Mutating a minibinder against an archaeal cytidylate kinase

The target is cytidylate kinase from a Nanoarchaeota archaeon: MQISICGTPGSGKSTVAKILAKKLGYKYYSVGGLRRQMAEKKGLTILEFNQLKEDTDTEFDSRQKQIGEKEDNFVIEGRLSFHFVPKSIKLFFKTDMEKAAERVFRDQRDSEKRYSSVVEAMKEMQERMDNDKKRYMQRYGLDPYREMQFDYVIDTTSLTIEEVADKAMKIIRWESGKKTD

The starting design is a 75-residue minibinder: MRLSRLQRRALAALVRKYSPEILLALHDLAQSGERDEYAAYVAANRMLPDDGSRIFRNIIYFDSSEELREALREV

Computed backbone of the complex, before any changes:
């Protein structure tokens, strides 16, 4: 089965996606991981790759489509993976923005102290989402945060990472049994 | 549990077509992973197969019958 995962910033989607892949024995793909893989294929660092003047988004999009056309039994995590992997079961994780900002602010302690307050973290997260909406609307005509595009929307606001993973596993097991019939 | 506007609309549409008792019974089967029994219950109640799938997608988020029952009262 193919599973795509998207979510709002701070929803825990990357952590949950890794847990699901491990529990299923599935391969895990991430947007960042695919970009690093593409850079390596070109003999470039990720910094050099990101500085290319050519349209690397088309190649990245094609890589996701190729994975969806040629592979099975994977979890792919990315803002537009639901679109580029159309056969996937499409999960969306959302969290109340204030709660997500609290998590990000609390968890930034060691090497990545970027915010002085929860309010500052919340503002940057909203700006990031607004920028994503503008960019992807211009390029693809898509809002990556429109919930109706997904098969399942899981609110993670009051849930632990394990509780989110357990809910997602119930959905995945149901959809998997449905396909074997 | 706090319902989004989309969840509220979807549950309201379901309650107009199916009794809370049917929805709660399907929720119990969904939570236990009883796919064959779920499909049999849908058929026994003369529901459209697509409605069985639509119900599942809207009720699976509730961890208990009490949560779903409360949500059904709110719509």
């Amino acid at each position: 089965m193919q599973i795509s995962i998207c979510g709002t910033p701070g929803s825990g989607k990357s952590t949950v996606a890794k847990i699901l892949a491990k529990k299923l024995g599935y391969k895990y793909y991430s947007v960042g991981g695919l970009r690093r893989q593409m850079a390596e294929k070109k003999g470039l660092t990720i910094l050099e790759f990101n500085q290319l003047k050519e349209d690397t988004d088309t190649e990245f999009d094609s890589r996701q489509k190729q994975i969806g056309e040629k592979e099975d039994n994977f979890v792919i995590e990315g803002r537009l993976s639901f679109h580029f992997v159309p056969k996937s079961i499409k999960l969306f994780f959302k969290t109340d923005m204030e709660k997500a900002a609290e998590r990000v602010f609390r968890d930034q302690r060691d090497s990545e102290k970027r915010y002085s307050s929860v309010v500052e973290a919340m503002k940057e997260m909203q700006e990031r989402m607004d920028n994503d909406k503008k960019r992807y609307m211009q390029r693809y005509g898509l809002d990556p945060y429109r919930e109706m595009q997904f098969d399942y929307v899981i609110d993670t606001t009051s849930l632990t990472i394990e509780e989110v993973a357990d809910k997602a596993m119930k959905i995945i097991r149901w959809e998997s049994g449905k396909k074997t019939d | 549990m706090r319902l989004s506007r989309l969840q509220r609309r979807a549950l309201a549409a379901l309650v107009r077509k199916y009794s809370p008792e049917i929805l709660l019974a399907l929720h119990d089967l969904a939570q236990s992973g009883e796919r064959d029994e779920y499909a049999a219950y849908v058929a026994a109640n003369r529901m459209l197969p697509d409605d069985g799938s639509r119900i599942f997608r809207n009720i699976i988020y509730f961890d208990s019958s009490e949560e779903l029952r409360e949500a059904l009262r709110e719509v």

The site spans a target strand from Tyr152 to Asp155, a helical face from Lys167 to Gly177, and neighbours including Lys94, Asp96, Glu147, Met148, Asp151 and Lys178. Every residue named with a number above 75 is the target's, and the rest are the binder's. All structures and binding outcomes here are computed, not measured. Each trial mutates the incumbent, the best design so far, and is compared with it.

1. What does G33R + D63Y do? Gly33 and Asp63 sit in binder loops, and their contacts are unknown because the starting design cannot be placed reliably on the target. The variant ranks worse. Its placement is also uncertain, so contacts offer no explanation.

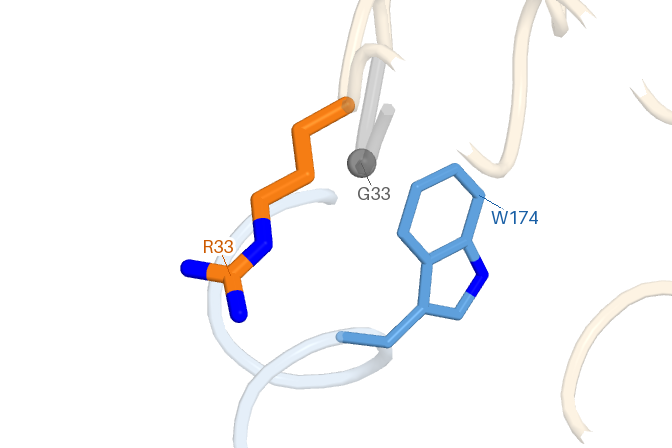
G33R near target Trp174, with the old binder laid onto the new pose, the old side chain gray, the new one orange and target residues blue. Dashes in these pictures mark polar contacts in a single prediction; a bond that most other predictions lack is treated as absent in the text.

2. How does E34L + Y61L fare? Glu34 is in a loop and Tyr61 in helix 4, neither with known partners. Predicted affinity rises, and this becomes the incumbent. The binder now settles on the target, with Leu34 grazing Trp174 and the Leu61 backbone hydrogen-bonding to Lys167. Leucine may suit these partly nonpolar surroundings, though either mutation could be responsible.

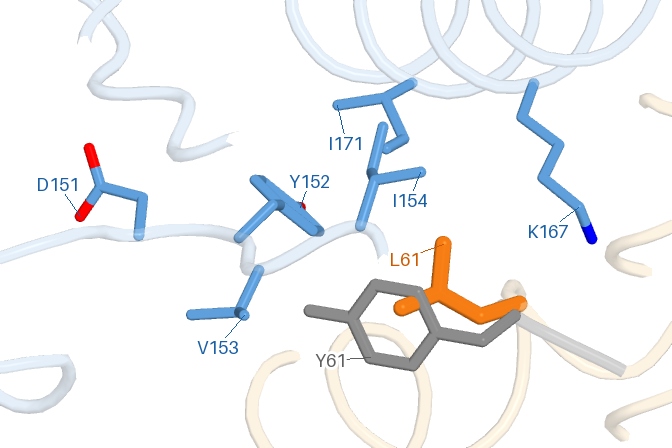
Y61L with target Asp151 to Ile154, Lys167 and Ile171.

3. What follows from Q31E + R35W + Y38L? Gln31 in helix 2 hydrogen-bonds to Lys170. In helix 3, Arg35 bonds to the Trp174 backbone and lies against Trp174, Gly177 and Lys178, while Tyr38 rests on Trp174. The variant ranks far worse and has no dependable placement. Losing arginine's reach and tyrosine's ring together plausibly loosens the hold on this target helix.

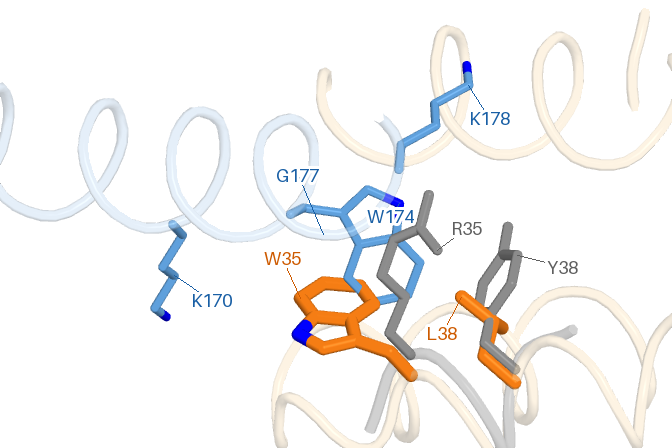
R35W + Y38L laid onto the earlier pose, with target Lys170, Trp174, Gly177 and Lys178.

4. And A30I + Y38W + R57A? Ala30 in helix 2 and Tyr38 both touch Trp174, while Arg57 in helix 4 lies against Asp151 and Tyr152 and forms a salt bridge with the aspartate. Predicted affinity falls sharply, and the binder's position becomes uncertain. Alanine cannot make that bridge, and the larger residues may crowd Trp174.

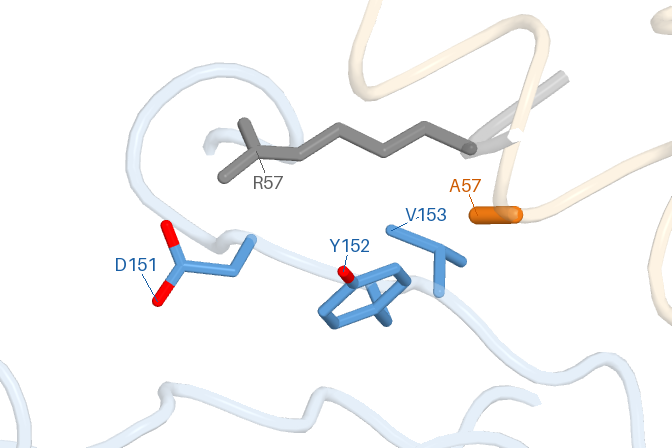
R57A with target Asp151, Tyr152 and Val153.

5. Where does S53V + I60T lead? Both are in helix 4, where Ser53 hydrogen-bonds to Lys178 and Ile60 nestles against Tyr152 and Ile171. The result is a far poorer predicted binder, with no clear docking. Valine lacks serine's hydroxyl, and threonine is probably too small and polar for that hydrophobic spot.

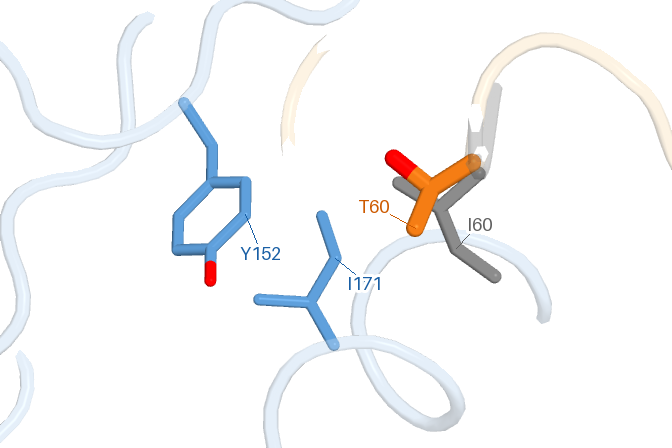
I60T with target Tyr152 and Ile171.

6. What about Y38V + S53E? These replace the ring on Trp174 and the hydroxyl bonded to Lys178. The variant underperforms in silico and cannot be placed reliably. Glutamate could in principle pair with the lysine, but it may fit poorly, or valine may cover too little of the tryptophan.

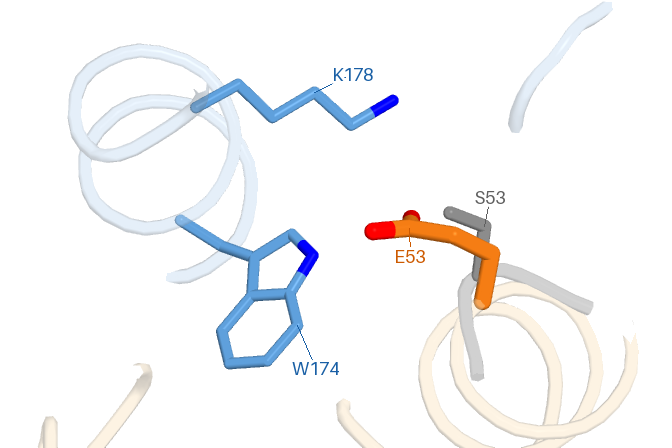
S53E with target Trp174 and Lys178.

7. How does L6Y + Q7N compare? In helix 1, Leu6 leans on Met148 and Gln7 just brushes Val153. The pair outperforms the incumbent in silico and is carried forward. Tyr6 covers both Glu147 and Met148, and Asn7 hydrogen-bonds to the Val153 backbone. Binder Arg2 gains a salt bridge to Asp155 and Ser4 meets Lys94, although Arg57 loses its packing against Asp151. A broader ring and a shorter amide seem to seat the binder's N-terminal end more snugly.

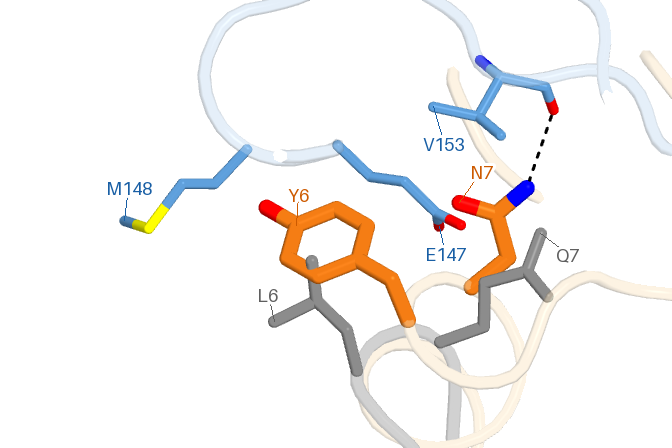
L6Y + Q7N with target Glu147, Met148 and Val153.

8. What comes of S4T + Q31R + F56A? Ser4, in the opening loop, touches Lys94 and hydrogen-bonds to Glu147. Gln31 bonds to Lys170, and Phe56 in helix 4 contacts Tyr152 and Trp174. This design ranks worse. Thr4 gains Val153 but loses the Glu147 bond, Arg31 brings positive charge close to Lys170, and Ala56 no longer reaches Tyr152. Ile60 also shifts from Lys170 and Ile171 to Trp174. Repulsion and lost aromatic packing are both plausible costs.

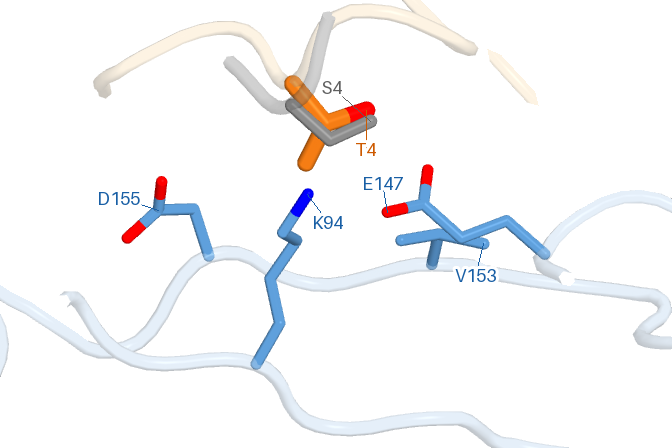
S4T with target Lys94, Glu147, Val153 and Asp155.

9. What is the effect of G33L + R57L + F62Q? Loop residues Gly33 and Phe62 only skim Trp174 and Lys167 respectively, while Arg57 pairs with Asp151 and lies on Tyr152. Predicted affinity falls steeply, and no trustworthy placement remains. As in trial 4, removal of the Asp151 salt bridge is a suspect, though the loop may also need glycine's flexibility.

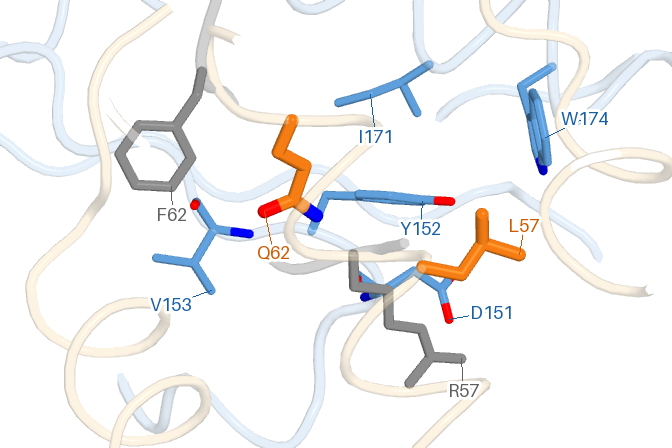
R57L + F62Q laid onto the earlier pose, with target Asp151 to Val153, Ile171 and Trp174.

10. What happens with A10R + A12G? Neither of these helix 1 alanines touches the target consistently. The variant ranks better and takes over as incumbent. The new residues make no lasting contact either, and although Arg57 regains its packing on Asp151, the contacts do not really explain the gain.

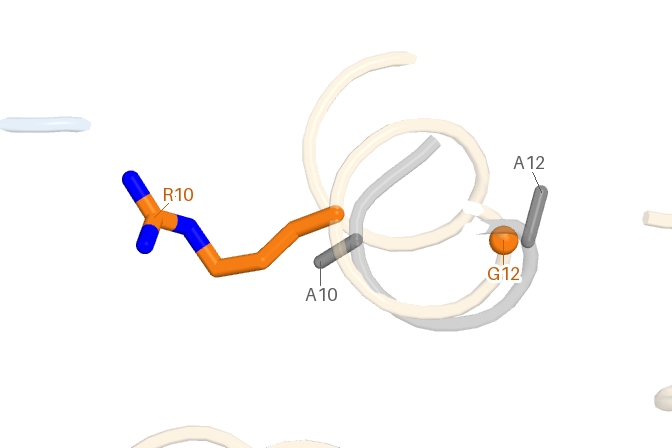
A10R + A12G, with no target residue close enough to be drawn.

11. How does A30V + G52A turn out? Ala30 now only grazes Trp174, and Gly52 in helix 4 has no regular partner. Predicted affinity is about unchanged, so the incumbent stays. Val30 and Ile60 pack against Trp174, and the backbones of Ile60 and Phe62 bond to Lys170, but Tyr38 leaves the tryptophan. The gains and the loss may cancel.

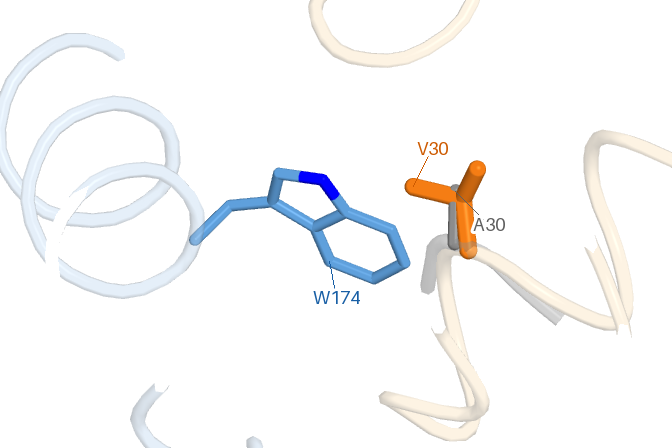
A30V with target Trp174.

12. What does R2A + F56Y + L61M bring? Arg2, in the opening loop, forms salt bridges with Asp96 and Asp155. Phe56 contacts Tyr152 and Trp174, and Leu61 rests on Ile154 with its backbone bonded to Lys167. The variant ranks far worse. Tyr56 and Met61 keep the packing, but Ala2 has no steady partner and the Lys167 bond disappears. So do the links from Asn7 to Val153, Ile60 to Ile171 and Asp63 to Lys170. Losing the arginine anchor is a likely contributor, though it is not tested alone.

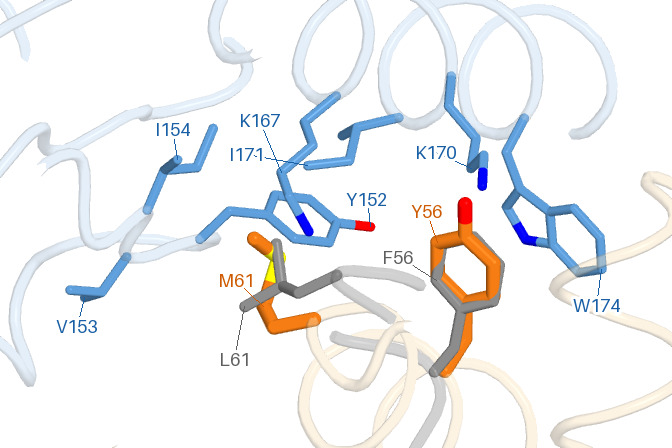
F56Y + L61M with target Tyr152 to Ile154, Lys167, Lys170, Ile171 and Trp174.

13. And L3F + R35K? Leu3, in the opening loop, lightly touches Asp155, while Arg35 bonds to the Trp174 backbone and lies along Trp174 and Gly177. This is a poorer predicted binder. Lys35 keeps arginine's contacts and Phe3 has no stable one, a difference that does little to explain the decline.

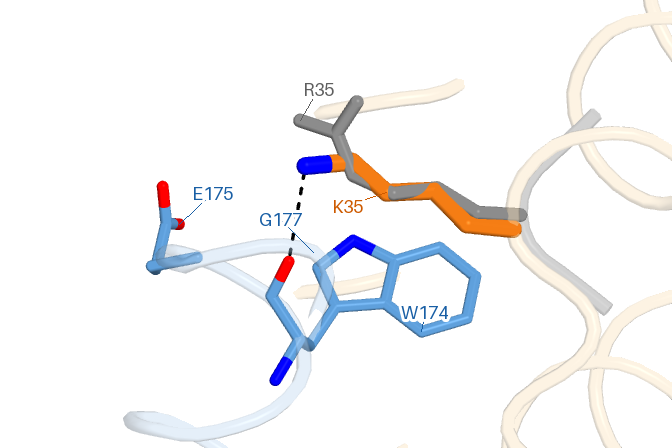
R35K with target Trp174, Glu175 and Gly177.

14. Where does S4M + A30E + R35K land? Ser4 touches Lys94 and bonds to Glu147, Ala30 skims Trp174, and Arg35 holds that residue's backbone. The design underperforms badly in silico, and its position on the target is unresolved. Methionine cannot supply serine's hydrogen bond, and glutamate may be unwelcome beside the tryptophan ring.

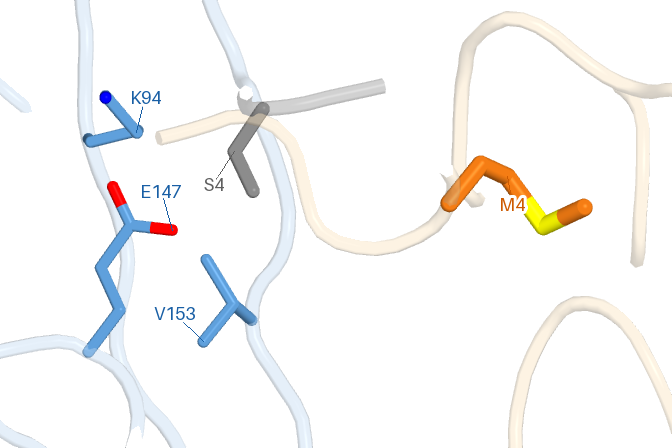
S4M laid onto the earlier pose, with target Lys94, Glu147 and Val153.

15. How does S4T + S32A + Y41F fare? Ser4 contacts Lys94 and Glu147, whereas Ser32 in helix 2 and Tyr41 in helix 3 have no steady target partners. Predicted affinity rises, making this the incumbent. Thr4 keeps both serine contacts, hydrogen bond included, and adds packing against Glu147, while Ala32 and Phe41 stay unengaged. The extra methyl group may help, but S4T also appears in the worse-ranked trial 8, so its effect may depend on context or the gain may lie elsewhere.

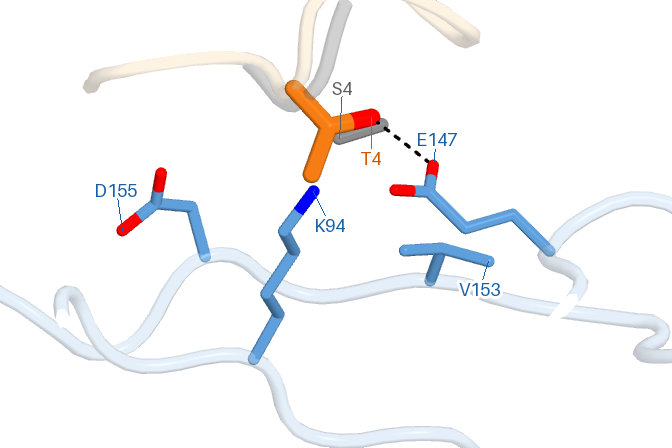
S4T with target Lys94, Glu147, Val153 and Asp155.

16. What results from A30V + Y38H? Ala30 brushes Trp174 and Tyr38 rests against it. The variant is a much poorer predicted binder. The binder shifts, bringing Val30 and Phe41 onto Trp174 and Leu34 to Lys170 and Arg173, while His38 has no steady contact. Met1 leaves Leu159, Thr4 leaves Lys94, and Gln31 loses its bond to Lys170. Since A30V is tolerated in trial 11, the smaller, more polar histidine is the likelier cause.

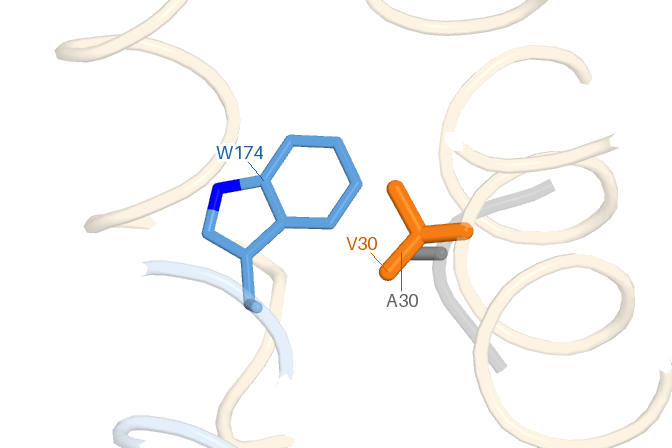
A30V with target Trp174.

The best design comes from trial 15 and ranks far better than the start, with a confidently predicted interface. It carries S4T + L6Y + Q7N + A10R + A12G + S32A + E34L + Y41F + Y61L.

Its sequence is: MRLTRYNRRRLGALVRKYSPEILLALHDLAQAGLRDEYAAFVAANRMLPDDGSRIFRNIILFDSSEELREALREV

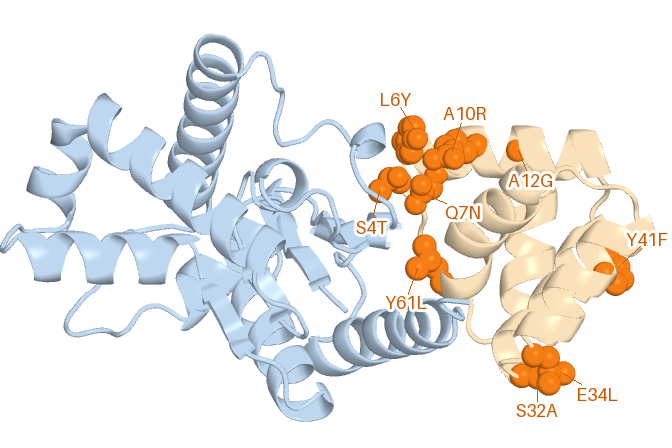
The whole final complex, with the target pale blue, the binder pale orange and side chains that differ from the start as orange spheres.

What does this target want from a binder? The predictions favor a nonpolar centre, with aromatic Tyr38 and Phe56 on target Trp174, Phe56 and Ile60 on Tyr152, Ile60 on Ile171, and Leu61 on Ile154. Around it they favor complementary charges: Arg2 for Asp96 and Asp155, Arg57 for Asp151, and Asp63 for Lys167 and Lys170. Hydrogen bonds come from a small hydroxyl residue at position 4 to Glu147, Asn7 to the Val153 backbone, Gln31 to Lys170, and Arg35 to the Trp174 and Gly177 backbones. Tyr6 adds a broad ring over Glu147 and Met148.

The predictions disfavor replacing Arg2, Arg35, Tyr38, Ser53 or Arg57, shrinking Phe56 or Ile60, and putting a charge at position 31. Because every trial combines mutations, each of these single-position preferences is an inference.